Designing a nanobody against an Alteromonas tyrosine phosphatase domain protein

The target, a tyrosine specific protein phosphatases domain-containing protein from Alteromonas: MADDNGRFPWFSLYGGKICFGNRPDTASWAPLLSAKVSHIATVQTRDENAADIRHQCLTSGLKWMWVPFETTSISASIEEAFLHQYLREITTVLKDGAHLYLHCDSTLSRCSLLFYALCHYNRLPSDSAYCALHSINPQANALSRRELKWAASLGHAALKG

The starting nanobody: EVQLQASGGGFVQPGGSLRLSCAASGATFRIFLMGWFRQAPGKEREFVSAIINGDRTTHYYADSVKGRFTISRDNSKNTVYLQMNSLRAEDTATYYCAWRGIPLSDLEYDYWGQGTQVTVSS

In silico complex, binder last:
């Protein structure tokens, strides 16, 4: 979310900008609009009420993207194939100049891993990707080395197709 | 919108074979997954097999069906098939075909056919 000065921790990628934070609440929408967010990406499931965020995007004139992790009946390989496609779609809107705000739950784990994978998919060196991740989520040190390695591998695998 | 018609179920003895069909009609724009799921009474719906259409087409199978089931498609008929060989009692279930797009701006990206019953019994 925005800092105390209403500033978002934007990371520039291609012609667009991306950051992530907590699920928008009632107080979040005015700052998001003031920051000229164009797209909200919901990294939450249907059971986490992704539909509410879609509704609020429609009423606020924002474009909505859904990146669900609905895996209860799908193998891990298929889940990764969907995640690869989400990285491609996110990259596409950033190339088109989108100001993209990702959100998940308050742990920010899913957004952090997705963002780190996105950096690797777009060929950022690991040190640069790690610095970018921490510029958006200062608490990213709570993620394990194994989780970060998995996200990097996910990004590299999506690049290979 | 995509509409799916599943067929080909039936009653068969253990060791037998069946071929399920899933014919699609309507707009198939951005369909990413075309596959089969099954649900036995009192159990959760589980994945069986899928074709995923990313940069290249890949075929996936649940461990419980590998080597026995084969998924295929006929683009000219807009149909996906599941050839089920060496059927076992534990394969008894209602089989659902499902096609799934990539969600961008819509909550409605999953398309499901009506189930077709497969019963494997002596």
């Amino acid at each position: 979310m925005a800092d105390d000065n209403g500033r978002f921790p934007w990371f520039s990628l291609y012609g667009g900008k991306i950051c992530f934070g907590n699920r928008p609440d009632t107080a979040s929408w005015a700052p998001l609009l003031s920051a000229k967010v164009s797209h909200i990406a919901t990294v939450q499931t249907r059971d986490e009420n992704a539909a509410d965020i879609r509704h609020q995007c429609l009423t606020s004139g924002l474009k909505w993207m859904w990146v669900p992790f609905e895996t209860t009946s799908i193998s891990a390989s298929i889940e990764e194939a969907f995640l690869h496609q989400y990285l491609r779609e996110i990259t596409t809107v950033l190339k088109d100049g989108a100001h993209l705000y990702l959100h998940c739950d308050s742990t920010l784990s899913r957004c952090s891993l997705l963002f780190y994978a996105l950096c690797h998919y777009n060929r950022l060196p690991s040190d640069s990707a790690y610095c970018a991740l921490h510029s958006i989520n200062p608490q990213a040190n709570a993620l394990s080395r194994r989780e970060l390695k998995w996200a990097a591998s996910l990004g590299h695998a999506a690049l290979k197709g | 919108e995509v509409q799916l018609q599943a067929s080909g179920g039936g009653f068969v003895q253990p060791g037998g074979s069946l071929r399920l069909s899933c014919a699609a009609s309507g707009a198939t724009f951005r369909i990413f997954l075309m596959g089969w799921f099954r649900q036995a009474p009192g159990k959760e719906r589980e994945f069986v097999s899928a074709i995923i259409n990313g940069d290249r087409t890949t075929h996936y199978y649940a461990d419980s069906v590998k080597g026995r089931f084969t998924i295929s498609r006929d683009n000219s008929k807009n149909t996906v098939y599941l050839q089920m060989n060496s059927l076992r009692a534990e394969d008894t279930a209602t089989y659902y075909c499902a096609w799934r797009g990539i969600p961008l701006s819509d909550l409605e990206y999953d398309y499901w056919g009506q189930g077709t019953q497969v019963t494997v019994s002596s």

The site spans target helix residues S77 to E89, strand W64 to W66 and neighbouring loops and helices. Initially, binder L33 meets target I78 and F82, I52 meets A81, Y60 meets S77 and I78, and P103 meets P68 and Y86. Binder R30 forms a salt bridge with E89.

Every structure and outcome here is computed; nothing is measured. Each design changes the best binder so far, called the template, and is compared with it. Changed residues always belong to the binder, and numbering is sequential along each chain.

1. Q: What does D110→E in CDR3 do? A: Predicted binding is improved, and this becomes the template. D110 only grazes target R46, and the longer glutamate finds no lasting partner. The salt bridge from binder R30 to target E89 also disappears, so the contacts do not explain the gain.

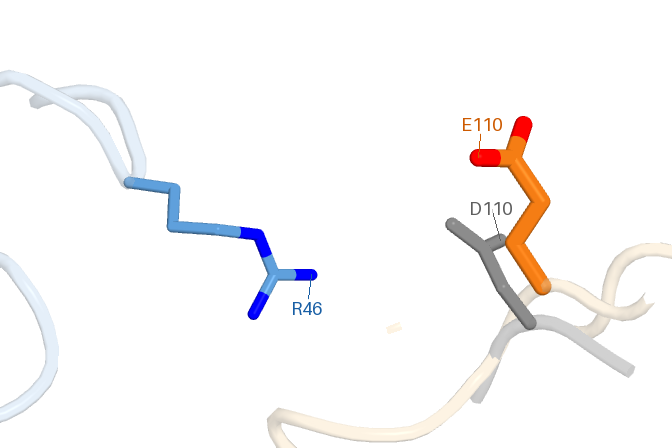
D110→E near target R46, with the old side chain gray, the new one orange and the target blue. Each close-up shows one of several predicted models, with close polar atoms joined by dashes; the description keeps to bonds found in a majority of the models.

2. Q: How does I52→W/L104→Y fare? A: It is far inferior by the score. In the template, CDR2's I52 touches target I78 and A81, while CDR3's L104 touches E89 and hydrogen-bonds to W66, backbone to backbone. The variant cannot be placed reliably. Either bulky ring might crowd the interface.

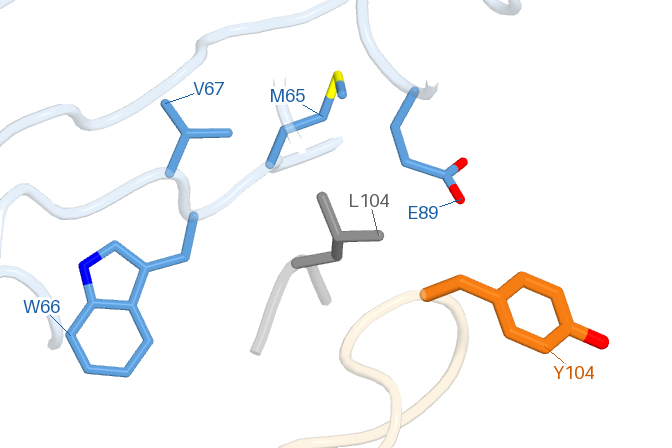
L104→Y laid onto the earlier pose, with target M65, W66, V67 and E89.

3. Q: What follows from L33→M/P103→T? A: The design underperforms in silico. M33 in CDR1 keeps target F82 but loses I78. In CDR3, threonine gives up proline's contacts with target W66, P68 and Y86, and binder L104 loses its backbone bond. Proline may hold the loop in shape, though either change could be responsible.

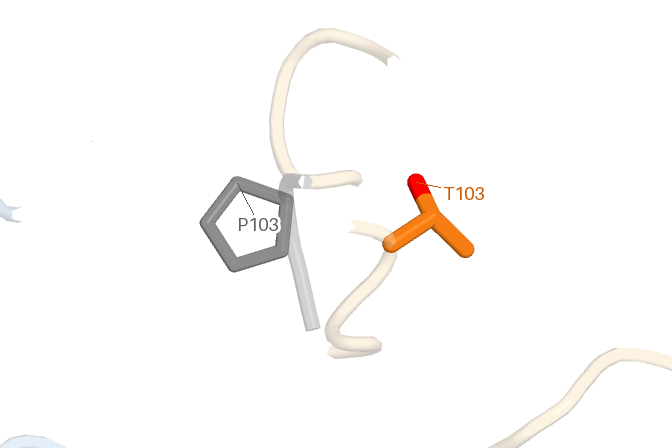
P103→T, with the old binder laid onto the new pose and no target residue close enough to draw.

4. Q: And L33→Y/G54→L? A: Predicted binding is sharply reduced. L33 normally rests against target I78 and F82, and CDR2's G54 just brushes Q85. With both enlarged, no dependable pose emerges, perhaps because there is too little room beside the helix.

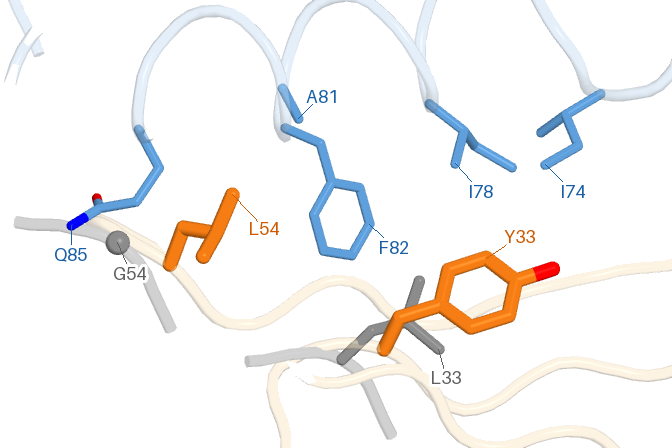
L33→Y/G54→L with target I74, I78, A81, F82 and Q85.

5. Q: What comes of D55→Q/Y109→T? A: It is superior by the score, and both changes enter the template. In CDR2, neutral Q55 still touches target R88, but without aspartate's salt bridge or its contact with G161. In CDR3, the smaller T109 loses tyrosine's contact with W66. These losses leave the gain unexplained, and neither change can be credited alone.

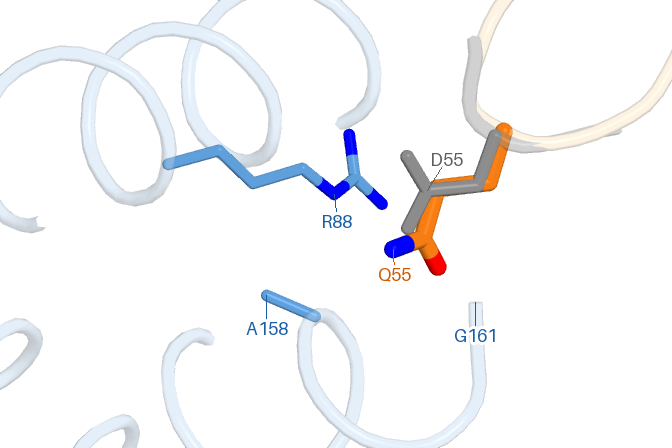
D55→Q with target R88, A158 and G161.

6. Q: How does L33→E/G101→R compare? A: It underperforms badly in silico. L33 lies against target I78 and F82, which CDR3's G101 also approaches at F82. The variant has no trustworthy pose. Charges are costly to bury, so this oily patch plausibly disfavors them.

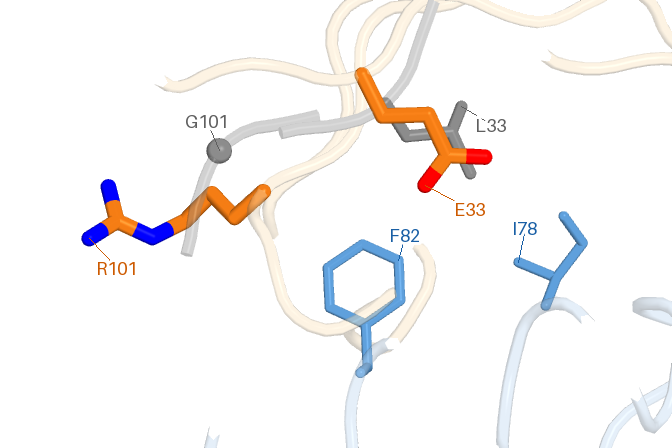
L33→E/G101→R laid onto the earlier pose, with target I78 and F82.

7. Q: What happens with F32→T in CDR1? A: Predicted binding is greatly reduced. Phenylalanine covers target A81, F82 and Q85; with threonine, the binder's placement becomes uncertain. This single change suggests that a small polar side chain cannot replace the ring's broad hydrophobic surface.

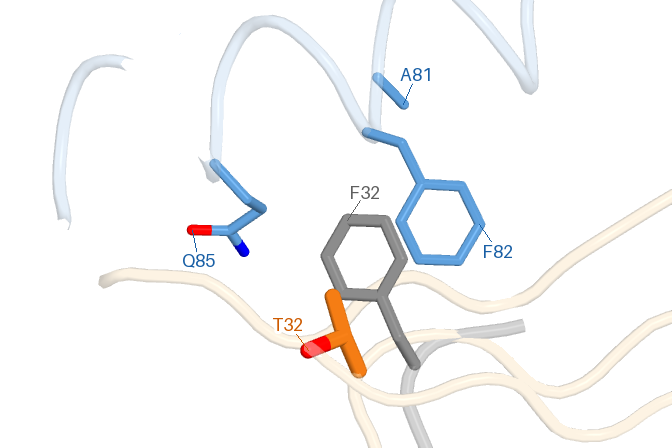
F32→T with target A81, F82 and Q85.

8. Q: What does L104→Y do alone? A: The result is inferior by the score. Tyrosine keeps the backbone bond to target W66 and the contact with E89, and also reaches M65. Touching more of the target does not help here, and the contacts give no clear reason.

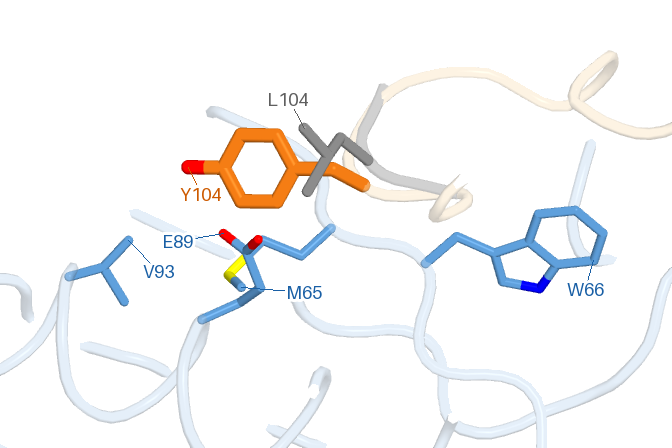
L104→Y with target M65, W66, E89 and V93.

9. Q: What about R56→D/P103→M? A: Predicted binding is reduced. CDR2's R56 skims target K160 and G161, and aspartate skims only G161. Methionine at 103 retains target Y86 but loses W66 and P68. That loss is a plausible cause, though the charge reversal may contribute.

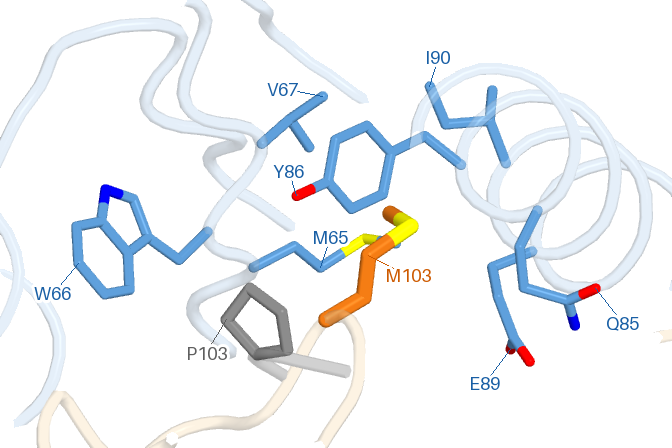
P103→M with target M65, W66, V67, Y86 and E89 among the residues drawn.

10. Q: Where does P103→K/L104→M stand? A: In silico, it underperforms the template. Lysine holds none of proline's contacts, and binder L33 loses target I78. M104 keeps the backbone bond and E89 while adding M65 and Y86, which may be too little to compensate.

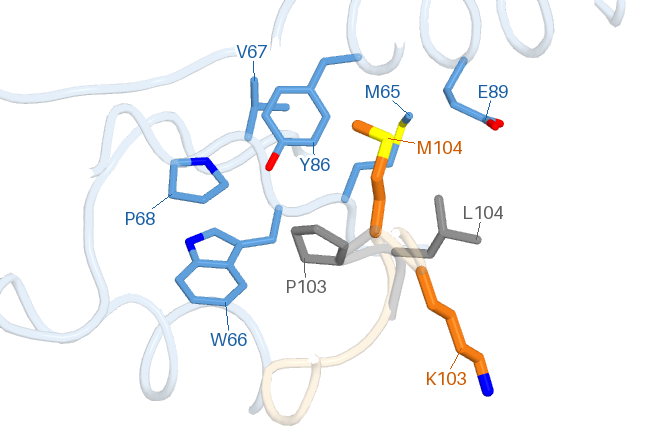
P103→K/L104→M with target M65, W66, V67, P68, Y86 and E89.

11. Q: What is the effect of P103→G/S105→W? A: By the score, it is far inferior. The template has P103 against target W66, P68 and Y86, and a backbone hydrogen bond from S105 to target R54. No reliable pose remains. Glycine could loosen CDR3, and tryptophan could obstruct its approach.

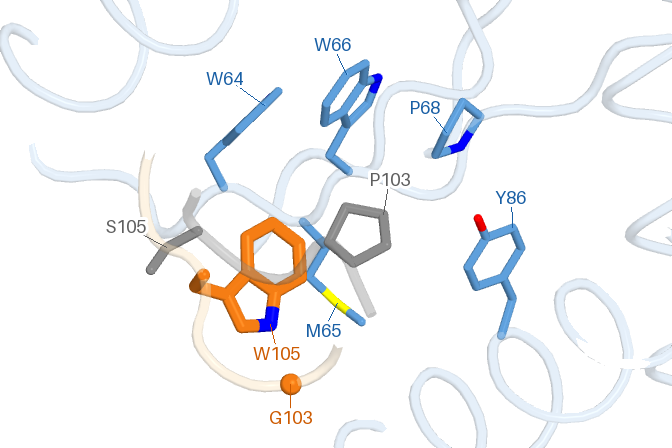
P103→G/S105→W laid onto the earlier pose, with target W64, M65, W66, P68 and Y86.

12. Q: How does R100→Y/L107→M in CDR3 fare? A: Predicted binding is greatly improved, and both changes join the template. Y100 trades arginine's contacts with target I74 and F82 for T72. M107 keeps leucine's backbone bond to target R46 and its contacts with A51, R54, W64 and W66, and now also nestles against R46 and A50. Binder P103 gains target T71, while L33 loses I78. Flexible methionine may fill its pocket better, and tyrosine removes a charge from a hydrophobic area, but their shares cannot be separated.

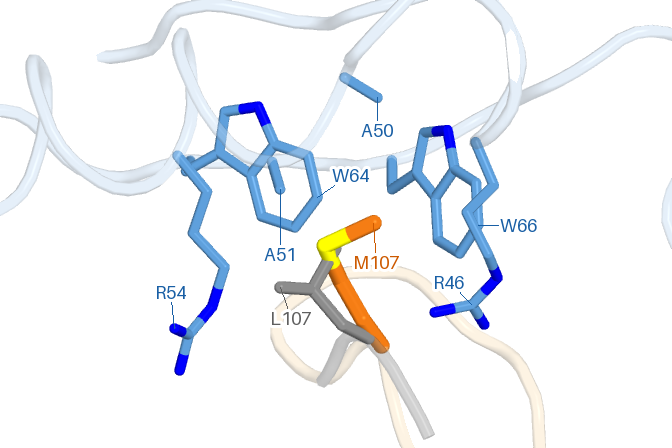
L107→M with target R46, A50, A51, R54, W64 and W66.

13. Q: What follows from Q55→L/G101→L? A: The design underperforms by a wide margin in silico. L55 keeps target G161 but loses R88, and L101, like glycine, hardly reaches F82. Binder Y100 shifts from target T72 to F82, and P103 loses T71. The added bulk may displace CDR3, or leucine may suit charged R88 poorly.

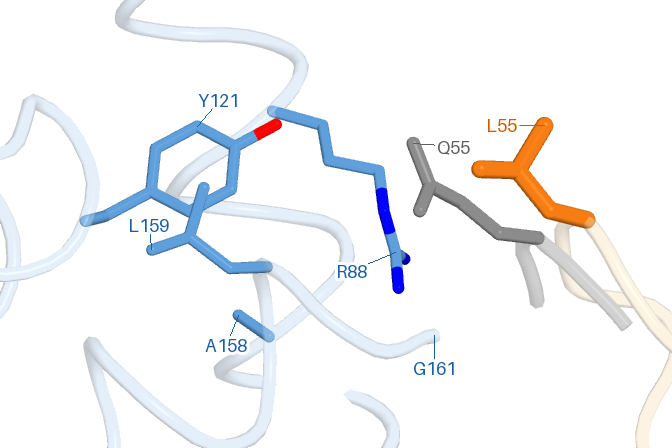
Q55→L with target R88, Y121, A158, L159 and G161.

14. Q: What does L33→V do? A: It is much inferior by the score. Valine still touches target F82, yet binder Y60 loses I78, I102 loses Y86 and P103 loses T71. Leucine's particular length and shape seem to support the surrounding interface, so being hydrophobic is not enough.

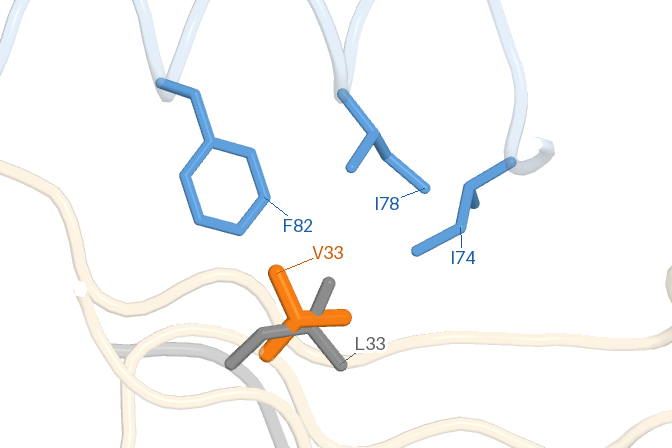
L33→V with target I74, I78 and F82.

15. Q: And F32→Y/D106→N? A: Predicted binding is strongly reduced. Y32 keeps the ring's contacts and adds a hydrogen bond to the backbone of target A81. In CDR3, D106 lightly touches target R54 and W66, and N106 lightly touches W64 and W66. Binder I102 loses target Y86, and P103 loses T71. The hydroxyl may shift the fit, or the lost charge near R54 may matter.

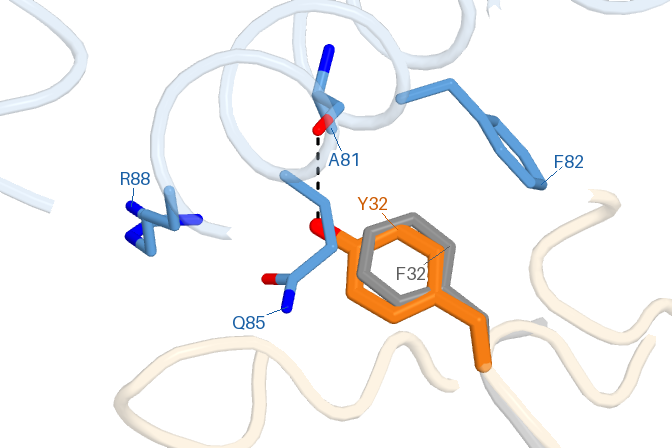
F32→Y with target A81, F82, Q85 and R88.

16. Q: What comes of P103→I? A: Alone, it underperforms heavily in silico. Proline touches target W66, T71, F82 and Y86, whereas isoleucine makes no steady contact. Binder F47 loses target I74, and Y100 gains F82. Since isoleucine is also nonpolar, proline's compact ring and backbone constraint probably matter.

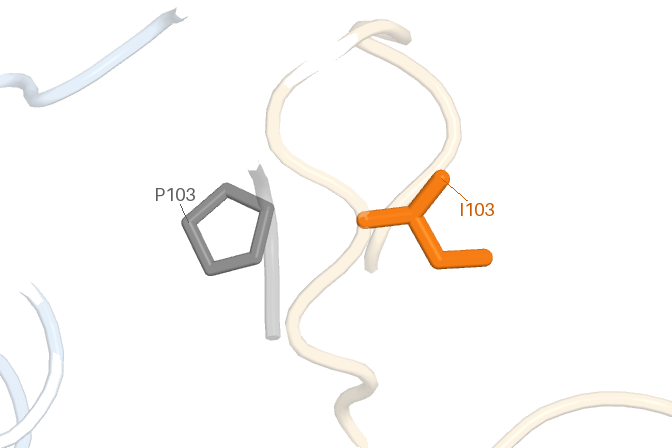
P103→I, with the old binder laid onto the new pose and no target residue close enough to draw.

17. Q: How does I52→F/L104→R compare? A: By the score, it is far inferior. In the template, I52 meets target I78 and A81, while L104 meets M65 and E89 and bonds to the W66 backbone. The variant yields no dependable pose, although arginine could in principle pair with E89. Crowding at either position is possible.

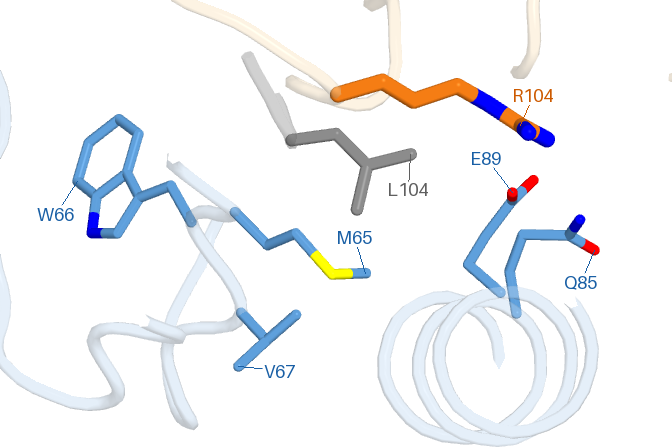
L104→R laid onto the earlier pose, with target M65, W66, V67, Q85 and E89.

The best overall is design 12, carrying D55→Q/R100→Y/L107→M/Y109→T/D110→E. Its predicted binding is greatly improved over the start, and its interface is modelled with confidence, with the R30 salt bridge to target E89 present again.

Its sequence: EVQLQASGGGFVQPGGSLRLSCAASGATFRIFLMGWFRQAPGKEREFVSAIINGQRTTHYYADSVKGRFTISRDNSKNTVYLQMNSLRAEDTATYYCAWYGIPLSDMETEYWGQGTQVTVSS

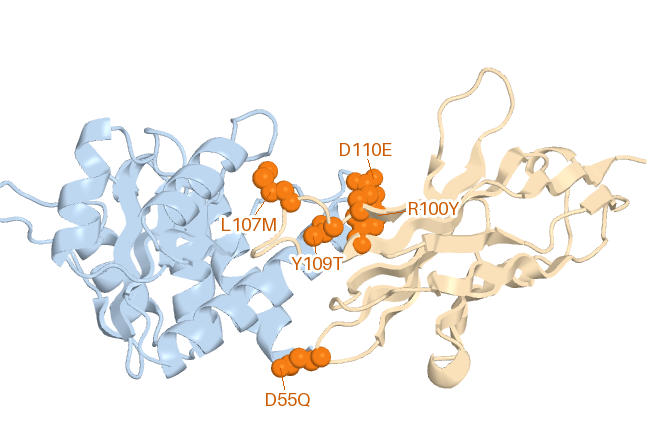
The final complex, with the target pale blue, the binder pale orange and side chains that differ from the start as orange spheres.

What does this target want? The predictions favor closely fitted hydrophobic cover for its I78, A81, F82 and Y86: phenylalanine at binder 32, leucine at 33 and isoleucine at 52 and 102, flanked by framework F37, F47 and Y60. In CDR3 they favor proline at 103 and leucine at 104, with backbone hydrogen bonds from 104, 105 and 107 to target W66, R54 and R46. They also favor Y100 together with M107, the latter lying among target A50, A51, W64 and W66. Polar Q55, T109 and E110 are retained without a clear structural reason.

The predictions argue against shrinking F32 or L33, replacing P103, or putting tyrosine at 104. Extra bulk at 52, 54, 101 and 105, and charge near target F82, also look unfavorable, though these appear only in paired changes. An added contact or hydrogen bond is no guarantee of better predicted binding.